Target, the DNA base-flipping protein YbaZ from Ventosimonas gracilis (residues given without a prefix): MLRDKPLSESQLNERHLRLYAALAQIPPGCVMSYGELAQQAGLGRAARWVGRVLAQLPDDSRLPWHRILRADGRLGLPADSPSARKQCERLRSEGVLVENGRVKGFKQDAP

Starting antibody Fv (heavy chain H: and light chain L:, each numbered sequentially): VH: QVQLQQSRAELARPGASVKMSCKASGYTFTHYLMQWVKQRPGQALEWIGYIFPREGYTKNNQKFKDKATLTADKSSSTAYMQLSSLTSDDSAVYYCARIDNNGTYWGQGTTLTVSS VL: DIVLTQSPAILSVTPGDSVSLSCRASQSVKRFFHWYQQRSHESPRLLITYTSRRASGIPSRFSGNGSGTDFTLNINSVETEDFGMYFCQQLKNARYTFGGGTKLEIK

Modelled complex:
């Protein structure tokens, strides 16, 4: 599961909601980096903030947090953690090739 | 099993307001965006806006900012759209649709006719 | 706002023909770009997501490609059930605008 304490509703703001809306649109078998998700949500260069927000999603969230990777294609969760194992399993069930904590063939979108 | 059941056709006079509904079933209502789309006869689809039912957050196309108000009732899994200050230009079919990675779930549409 | 311009407005073909429908964006929209089909008196149906990914259940005769501002929907060997309207959609910055549509009709 995600590692961080979930945000309270009082901590949520428009930037969180933009991020959640963009995240919800990512289809099965598709992946993107934290930075790409930030740009899609109109947040500019906010990859670290995106990572922190996704780490705070509730354990039962249906948002596809598992489809978000580091820019180099690696899973952003600690290796061998239960959450990293779950992310890998969900990606594989969607037809994404994952080897050694890295999505095979991952490339960021060109401008 | 995912179904979006929209309310019945509406007939309204200019200047009135109408509120139409979209009842969701077969999935967790609060986990997906619900968008609304307008289509005049023989014309293109126009995006009105969306609502995030869990948070109540909405985002509207600027064209519809003062025309359409989007709300949701989590307890009944129902999204609503209120159209105000109706004119004949508002006569159209209105769809609700779940935004997701497959984009496959649309309501059947609600026809609004505005006539004097 | 990003404007999507579809061409041609009407495309008349015989079943078995292969066709390409064009959608041009007023600014770059990256990968979040969809194609929909709408048959007469029906709700829209998602065909292609993410520029080039077929939605579930969509036949392989449909394909999409493009980048930046120029996007294409291809239909290889049109079948009688393919006639109807086709719309493109972009999703940049969590805004969901549609193109004006292309009507695919029987010649």
């Amino acid at each position: 599961m995600l590692r961080d304490k979930p945000l309270s509703e009082s901590q949520l703001n428009e930037r969180h909601l933009r991020l959640y809306a963009a995240l919800a649109q990512i289809p099965p078998g598709c992946v993107m980096s934290y930075g790409e998700l930030a740009q899609q949500a109109g947040l500019g260069r906010a990859a670290r903030w995106v990572g922190r927000v996704l780490a705070q999603l509730p354990d039962d969230s249906r948002l596809p947090w598992h489809r978000i990777l580091r820019a180099d294609g690696r899973l952003g969760l600690p290796a061998d953690s239960p959450s990293a194992r779950k992310q890998c399993e969900r990606l594989r069930s969607e037809g994404v090739l994952v080897e050694n904590g890295r999505v095979k063939g991952f490339k960021q979108d060109a401008p | 099993q995912v179904q979006l059941q929209q309310s019945r056709a509406e007939l309204a006079r200019p200047g009135a307001s109408v509120k139409m509904s979209c009842k969701a079933s077969g999935y967790t209502f609060t986990h997906y965006l619900m968008q609304w789309v307008k289509q005049r006869p023989g014309q293109a689809l126009e995006w009105i806006g969306y609502i995030f039912p869990r948070e109540g957050y909405t985002k509207n196309n600027q064209k519809f900012k003062d025309k359409a108000t989007l709300t949701a009732d989590k307890s009944s899994s129902t999204a609503y759209m209120q159209l105000s200050s109706l004119t004949s230009d508002d006569s159209a079919v209105y769809y609700c649709a779940r935004i997701d990675n497959n984009g496959t779930y649309w309501g059947q549409g609600t026809t609004l006719t505005v006539s004097s | 706002d990003i404007v999507l311009t579809q061409s041609p407005a009407i495309l008349s073909v015989t079943p078995g023909d292969s066709v390409s429908l064009s959608c041009r964006a007023s600014q770059s929209v990256k990968r979040f770009f969809h194609w929909y089909q709408q048959r007469s008196h029906e709700s829209p149906r998602l065909l292609i997501t993410y520029t080039s990914r077929r939605a579930s259940g969509i036949p392989s005769r449909f394909s999409g490609n493009g980048s930046g501002t120029d996007f294409t929907l291809n239909i290889n060997s049109v079948e009688t059930e393919d006639f109807g309207m086709y719309f493109c959609q972009q999703l940049k910055n969590a805004r969901y605008t549609f193109g004006g549509g292309t009507k695919l009709e029987i010649k």

The complexes described here were computer models, and every binding outcome was a prediction drawn from them, not a measurement.

## Round 1: H:33, H:52, H:55 and L:94

With H:L33F, H:F52Y, H:E55L and L:A94G, the complex was predicted to be far more tightly bound, and this variant became the working design. In CDR-H1, H:Leu33 had reached only Ala21, whereas the larger phenylalanine covered Leu17, Tyr20 and Ala21, a nonpolar patch on a target helix. In CDR-H2, H:Glu55 had sat near the like-charged Glu9. Leucine removed that repulsion and lay against Glu9 and Leu12.

H:Tyr52 only grazed Leu17 and Tyr20, where phenylalanine had made firmer contact. In CDR-L3, L:Gly94 formed a main-chain hydrogen bond with Gln40, which alanine had merely brushed. Nearby in CDR-H2, H:Arg54 gained a salt bridge to Asp60. Better nonpolar coverage and less repulsion were plausible causes, but no single substitution could be credited.

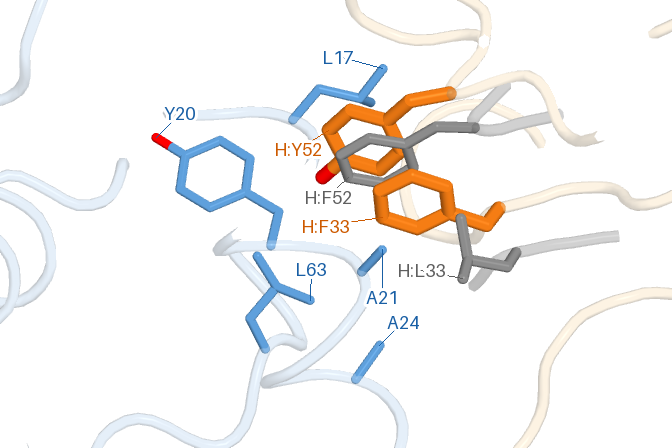
H:L33F and H:F52Y beside Leu17, Tyr20 and Ala21, with old side chains in gray, new ones in orange and target residues in blue. These views use one predicted model apiece and draw its polar contacts as dashes; the description keeps to bonds found in a majority of the models.

## Round 2: H:33, L:91 and L:94

For H:F33T, L:L91I and L:G94F, the predicted verdict on binding was unfavorable, and the variant was set aside. The small threonine left the Leu17 patch and touched Gln25 instead. L:Ile91 kept the backbone hydrogen bond to Gln40 but lost Gln25, while L:Phe94 exchanged glycine's hydrogen bond for contacts with Ala22, Gln25 and Gln40. The binder shifted and broke the H:Arg54 salt bridge. New hydrogen bonds to Gln25 apparently did not make up for these losses.

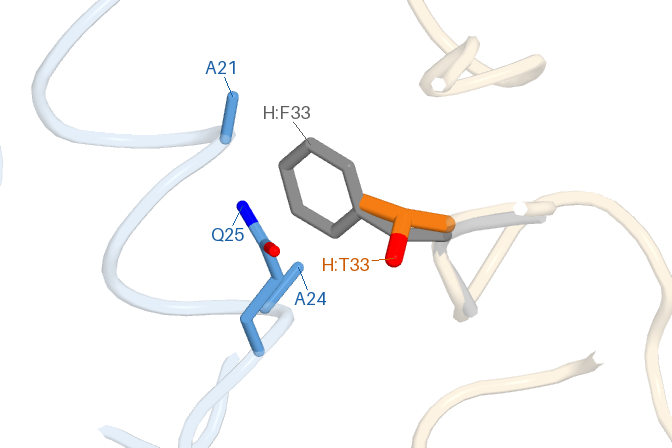
H:F33T near Ala21, Ala24 and Gln25, with the old binder laid onto the new pose.

## Round 3: H:32, H:52, H:55 and H:57

Modeling placed H:Y32W, H:Y52K, H:L55R and H:Y57N far below the working design. No reliable binding arrangement emerged, so the new contacts were unknown. H:Tyr32 had rested against Arg62, and the three CDR-H2 residues had faced the surface around Leu12 and Leu17. Two positive charges and a small amide probably suited those leucines poorly, even with Glu9 nearby.

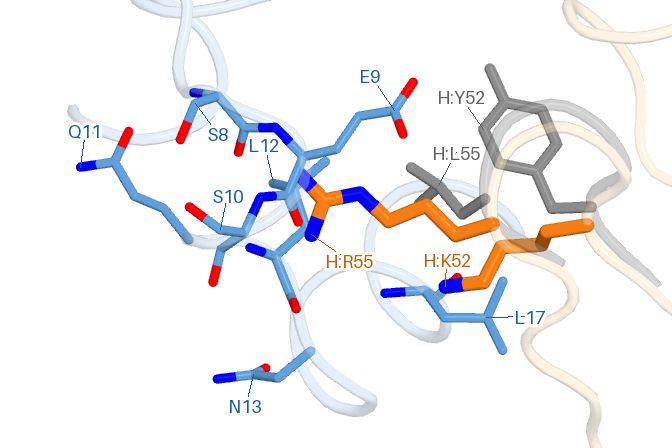
H:L55R and H:Y52K near Glu9, Leu12 and Leu17, with the variant laid onto the earlier design's pose.

## Round 4: H:52 and H:101

With H:Y52Q and H:N101D, the complex was expected to be far more loosely bound, and again its arrangement was uncertain. In CDR-H3, H:Asn101 had hydrogen-bonded to the backbone of Ala24 and Ile26. An aspartate side chain cannot donate such bonds and is costly to bury, which may have mattered. Yet this was also a second setback involving loss of the ring at H:52, despite that ring's light contacts.

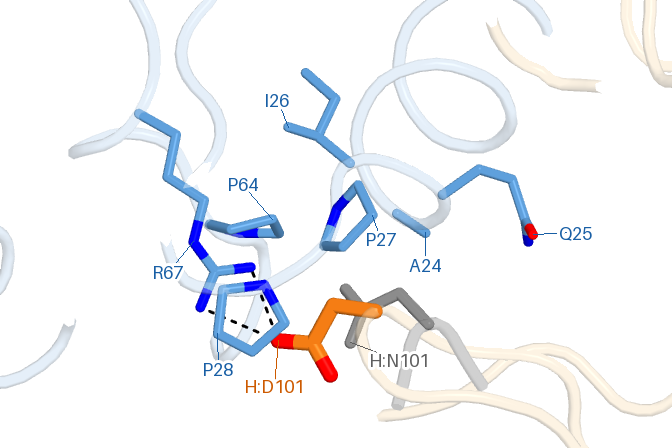
H:N101D beside Ala24, Gln25, Ile26 and Pro27.

## Round 5: H:57 and L:96

The computed verdict on H:Y57F and L:Y96D was neutral, and the working design stood. Without the hydroxyl, H:Phe57 lost a hydrogen bond to the Leu12 backbone, but it still covered Leu12 and Leu17 and added Asn13. L:Asp96 gave up tyrosine's hydrogen bond to Gln25 and made no lasting contact. Neither hydroxyl seemed essential, unless the two substitutions offset each other.

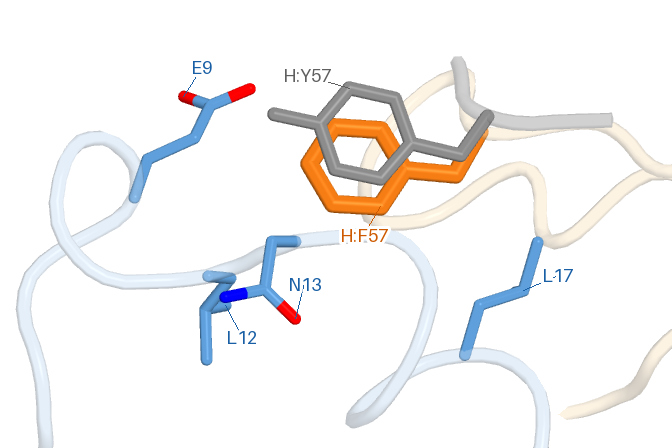
H:Y57F beside Leu12, Asn13 and Leu17.

## Round 6: H:50 and L:53

H:Y50D with L:R53Y was predicted to rank below the working design. H:Tyr50 had covered Leu17 and Ala21, and aspartate traded those contacts for a salt bridge to Arg18. In CDR-L2, L:Tyr53 kept arginine's contact with Pro27, added Gly29 and Cys30, and moved the hydrogen bond from the backbone of Pro28 to that of Gly29. Elsewhere, H:Asn101 lost its bond to Ile26. One reading was that the new ion pair did not repay the cost of placing a charge beside the nonpolar patch.

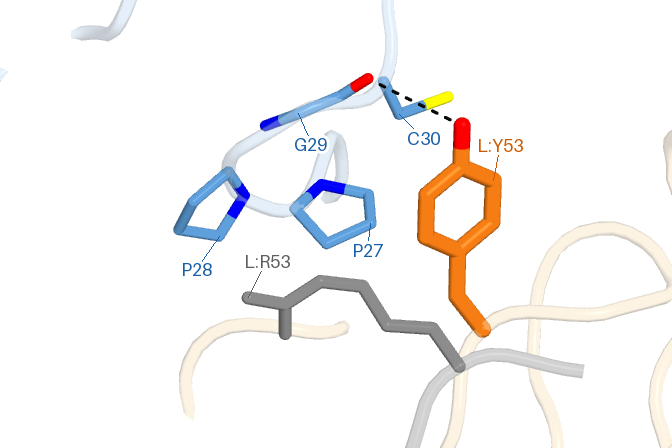
L:R53Y along Pro27, Pro28, Gly29 and Cys30.

## Round 7: H:33, L:30 and L:32

With H:F33P, L:K30N and L:F32Y, the modeled complex seemed far more loosely bound. Proline made no stable contact where H:Phe33 had spanned Leu17, Tyr20 and Ala21. In CDR-L1, L:Asn30 bonded to Gln40 in place of lysine's contacts with Gln39 and Pro111. L:Tyr32 kept most of phenylalanine's contacts and added a hydrogen bond to the Ala22 backbone.

As in round 2, removal of H:Phe33 coincided with H:Arg54 leaving Asp60 and H:Leu55 leaving Glu9. The ring may therefore have helped to seat the neighboring loop.

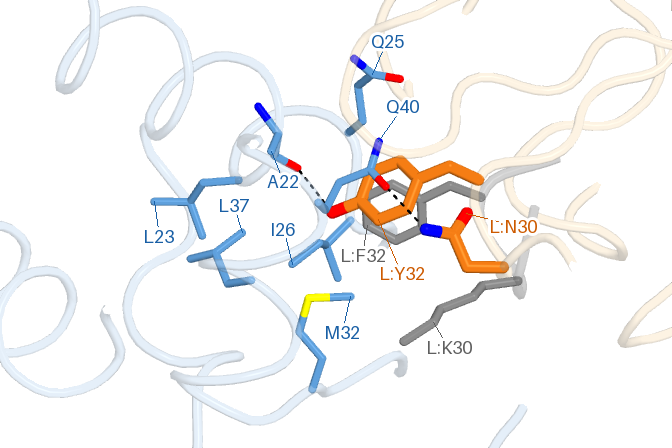
L:F32Y and L:K30N near Ala22, Gln25, Met32 and Gln40.

## Round 8: H:32, L:34 and L:91

For H:Y32H, L:H34G and L:L91I, the predicted verdict was neutral, so none was kept. The smaller ring at H:32 only skimmed Arg62, and L:Gly34 lost an already faint contact with Gln25. L:Ile91 preserved both of leucine's interactions, with Gln25 and Gln40. Its tolerance here suggested that the other two substitutions accounted for the decline in round 2.

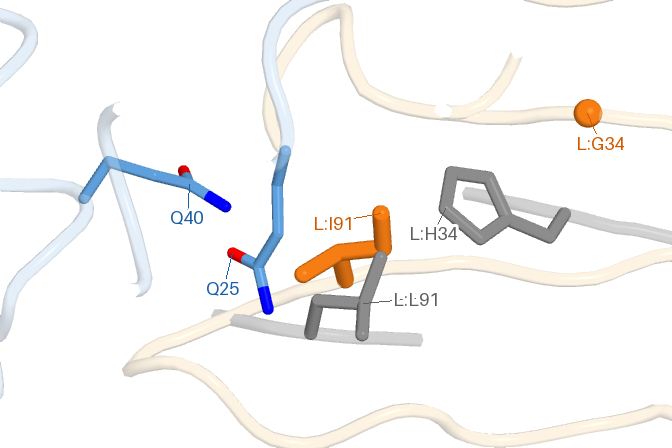
L:L91I and L:H34G beside Gln25 and Gln40.

## Round 9: L:31, L:32, L:53 and L:94

The prediction for L:R31Y, L:F32L, L:R53L and L:G94F fell far below the working design, with no dependable model of the interface. L:Arg31 had formed salt bridges with Glu36 and Asp109, and L:Phe32 had lain against Gln25, Ile26, Met32 and Gln40. L:Arg53 and L:Gly94 had hydrogen-bonded to the backbone of Pro28 and Gln40, respectively. All three light-chain loops changed at once, leaving the cause unresolved, although phenylalanine at L:94 had now accompanied two setbacks.

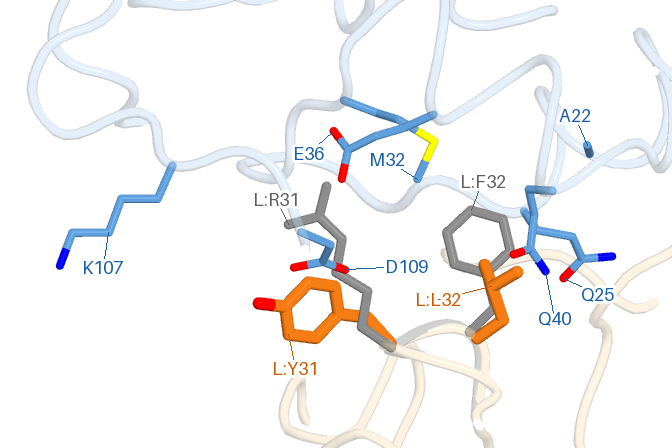
L:R31Y and L:F32L near Met32, Glu36, Gln40 and Asp109, with the variant laid onto the earlier design's pose.

## Round 10: L:53 and L:96

With L:R53H and L:Y96F, the complex was predicted to be more tightly bound, and both substitutions entered the working design. L:His53 stayed against Pro27 without arginine's bond to Pro28. L:Phe96 rested against Gln25 instead of hydrogen-bonding to it. L:Val29 gained a backbone bond to Gln40 and L:Leu91 reached Ala22, while L:Arg31 lost its links to Val31 and Glu36. The contacts did not clearly explain the gain, though a close fit may have mattered more than the polar bonds surrendered.

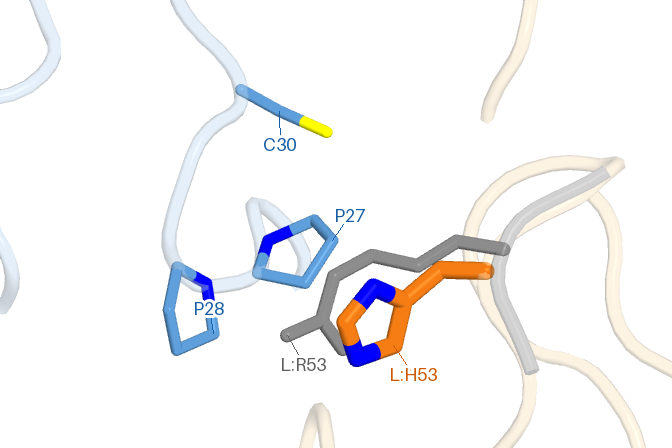
L:R53H beside Pro27, Pro28 and Cys30.

## Round 11: H:57, L:49, L:91 and L:92

The computed verdict on H:Y57I, L:T49W, L:L91Q and L:K92L was strongly unfavorable. At framework position L:49, threonine had touched only Pro27, whereas tryptophan spread across Gln25, Ile26, Pro27, Cys30 and Met32. L:Gln91 hydrogen-bonded to Gln25 and Gln40 but abandoned Ala21 and Ala22, and L:92 remained peripheral. H:Ile57 kept Leu17 while losing Leu12 and the bond to the Glu9 backbone.

H:Tyr52 also left Tyr20, and H:Asn101 lost contacts with Ala24 and Gln25. The bulky tryptophan may have gained its surface by displacing neighbors.

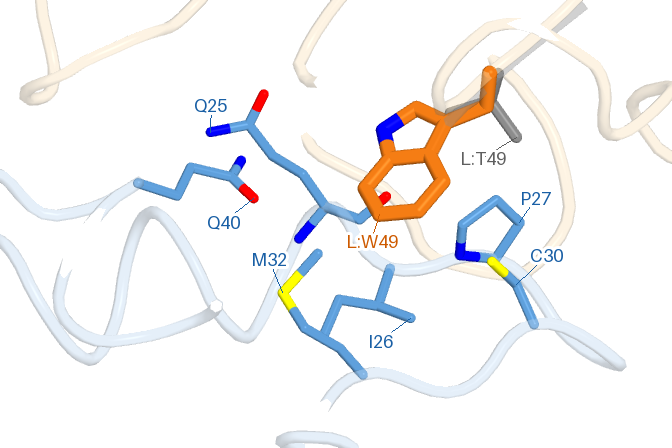
L:T49W among Gln25, Ile26, Pro27, Cys30 and Met32, with the old binder laid onto the new pose.

## Round 12: H:54, H:55, H:57 and L:32

Modeling put H:R54E, H:L55F, H:Y57M and L:F32G level with the working design, which was retained. H:Glu54 lost the salt bridge to Asp60, and L:Gly32 replaced broad ring contacts with a backbone bond to Gln40. H:Phe55 still met Glu9 and Leu12, and H:Met57 covered Leu12, Asn13 and Leu17. Preserving that nonpolar coverage may have cushioned the losses. Neither the salt bridge nor the L:32 ring appeared indispensable.

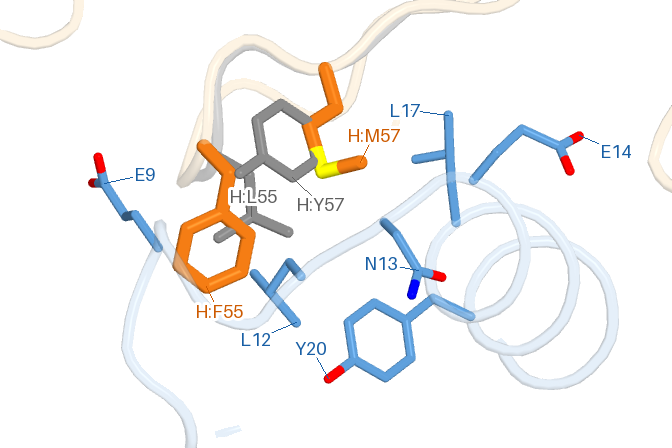
H:Y57M and H:L55F near Glu9, Leu12, Asn13 and Leu17.

## Round 13: H:57, H:101 and H:104

With H:Y57L, H:N101G and H:T104G, the modeled complex seemed more tightly bound, and this became the working design. H:Leu57 gave up tyrosine's bond to the Glu9 backbone but covered Leu12, Asn13 and Leu17, as phenylalanine and methionine had. H:Gly101 shed asparagine's contacts from Gln25 to Pro27 and bonded to Ala24 through its own main chain. H:104 had no lasting target contact before or after.

In CDR-H1, H:His31 and H:Tyr32 gained hydrogen bonds to Asp60 and Arg62, respectively. The glycines may have let the heavy chain settle differently, although their effect was not separated from the leucine's. The dispensability of asparagine also suggested that round 4 reflected the added charge or the change at H:52, more than lost amide bonds.

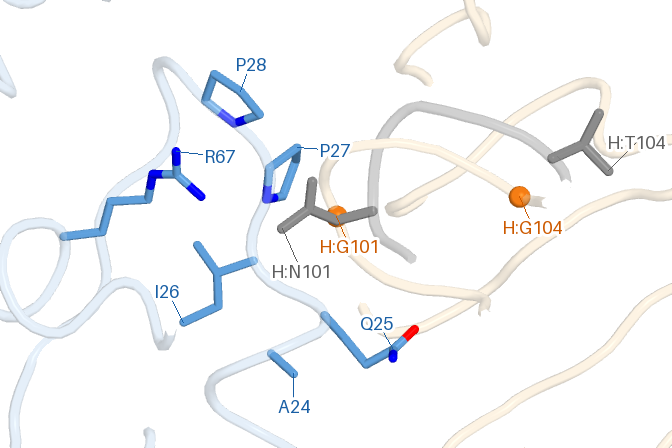
H:N101G and H:T104G, shown with Ala24, Gln25, Ile26 and Pro27.

## Round 14: H:50 and L:29

For H:Y50P and L:V29I, the predicted verdict was neutral, and neither was adopted. H:Pro50 kept Leu17 but lost Ala21, while H:Leu57 extended to His16 and Tyr20. L:Ile29 lost valine's marginal contact with Gln40. Set beside round 6, this hinted that H:50 could spare its ring more easily than it could accept a charge.

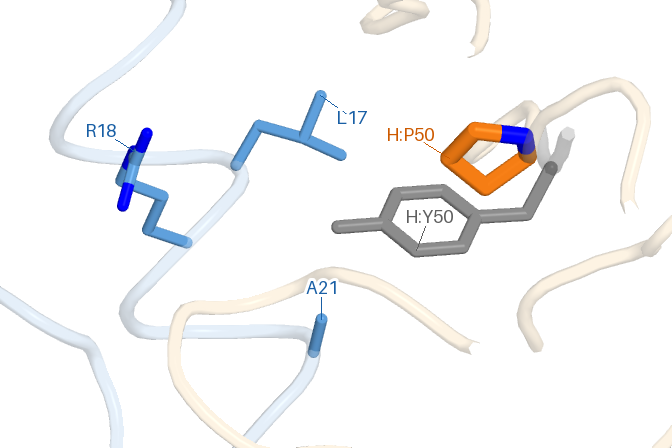
H:Y50P beside Leu17, Arg18 and Ala21.

## Round 15: H:99, L:29 and L:32

H:I99N, L:V29Y and L:F32S were computed to rank level with the working design, which stayed unchanged. H:Asn99 kept the bond to Gln25, as expected of one made through the backbone, and L:Tyr29 only brushed Gln40, like valine. L:Ser32 lost most of the ring's contacts, while neighboring L:Arg31 moved against Met32. As in round 12, an extensively contacting residue proved replaceable, perhaps because neighbors compensated.

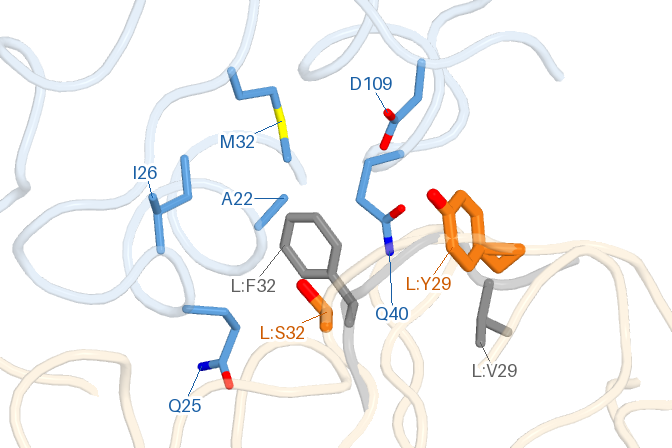
L:F32S and L:V29Y near Gln25, Met32 and Gln40.

## Round 16: H:55, H:57 and H:100

With H:L55I, H:L57G and H:D100G, the complex was predicted to be more loosely bound. H:Ile55 kept Glu9 and Leu12 but no longer reached Tyr20. H:Gly57 retained only a trace of contact with Leu17, and H:Gly100 largely lost Ala24. The CDR-H1 hydrogen bonds to Asp60 and Arg62 also disappeared. Uncovering the Leu12 and Leu17 surface was a likely contributor.

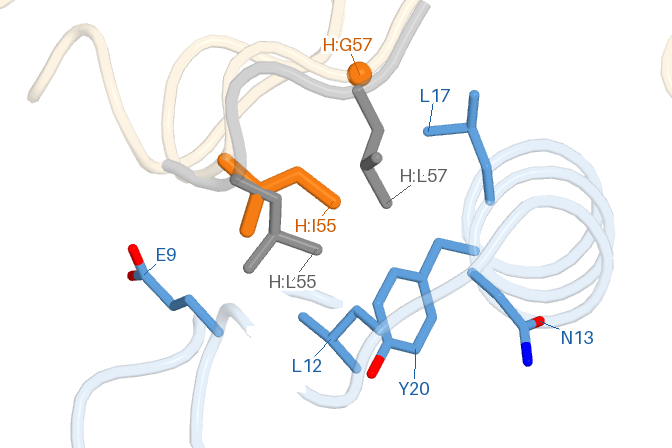
H:L55I and H:L57G near Glu9, Leu12, Leu17 and Tyr20.

## Round 17: H:59, L:31 and L:91

The computed verdict on H:K59I, L:R31F and L:L91M was neutral, leaving the working design in place. H:Lys59 had been attracted to Glu14 but lay near the like-charged Arg18. Isoleucine removed both effects and touched Glu14, Leu17 and Arg18, while L:Arg95 took up a salt bridge to Glu14. L:Phe31 replaced a faint contact with Asp109 by contacts with Met32, Glu36 and Gln40. L:Met91 covered Ala21, Ala22 and Gln25 but lost the bond to Gln40. These exchanges apparently balanced out.

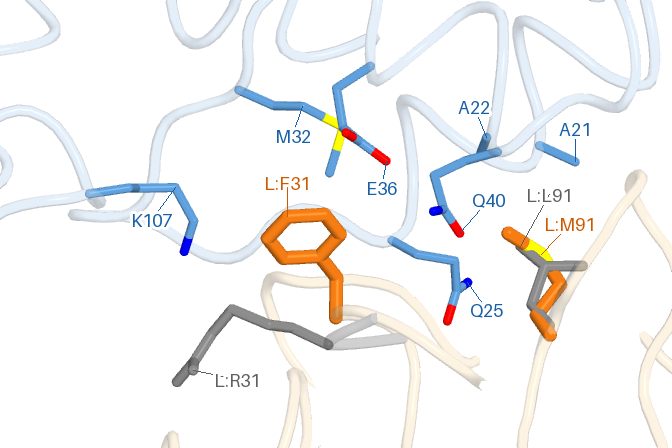
L:L91M and L:R31F near Ala21, Ala22, Gln25, Met32, Glu36 and Gln40.

## The resulting design and the target's preferences

The best design was that of round 13, predicted to bind far better than the start and with a confidently modeled interface. It carried H:L33F, H:F52Y, H:E55L, H:Y57L, H:N101G, H:T104G, L:R53H, L:A94G and L:Y96F.

Final sequence: VH: QVQLQQSRAELARPGASVKMSCKASGYTFTHYFMQWVKQRPGQALEWIGYIYPRLGLTKNNQKFKDKATLTADKSSSTAYMQLSSLTSDDSAVYYCARIDGNGGYWGQGTTLTVSS VL: DIVLTQSPAILSVTPGDSVSLSCRASQSVKRFFHWYQQRSHESPRLLITYTSHRASGIPSRFSGNGSGTDFTLNINSVETEDFGMYFCQQLKNGRFTFGGGTKLEIK

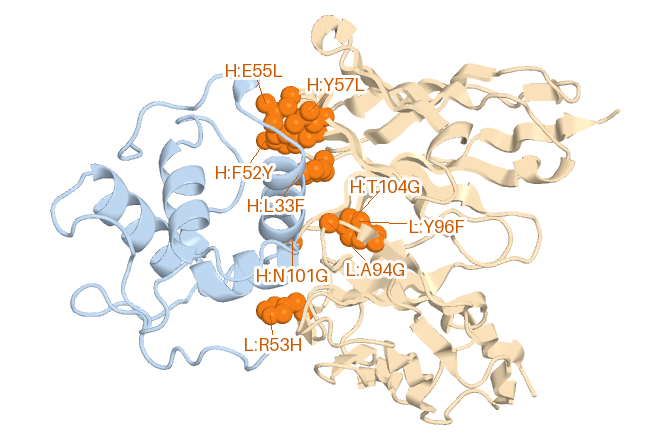
The whole final complex, with the target in pale blue, the binder in pale orange and side chains that differ from the start as orange spheres.

Although substitutions were always tested in groups, the predictions most consistently favored nonpolar coverage of Leu12, Leu17, Tyr20 and Ala21. This came from aromatic rings at H:33 and H:52, an uncharged residue at H:50, leucine or phenylalanine at H:55, and a side chain at H:57 able to span both target leucines, such as leucine, methionine or phenylalanine.

Around Ala24, Gln25 and Gln40, they favored main-chain hydrogen bonds, with glycine at H:101 and L:94, supported by nonpolar side chains at L:91 and L:96. Histidine at L:53 suited Pro27 and Cys30, and H:His31 and H:Tyr32 supplied polar partners for Asp60 and Arg62. L:29, L:32 and the salt bridges at H:54 and H:59 were more forgiving.

The predictions disfavored variants that shrank H:33, stripped H:57 of its side chain, put polar or charged replacements against the nonpolar patch, placed aspartate at H:101, or added large rings at L:49 or L:94. New hydrogen bonds and ion pairs elsewhere did not rescue variants that lost the heavy chain's nonpolar contacts.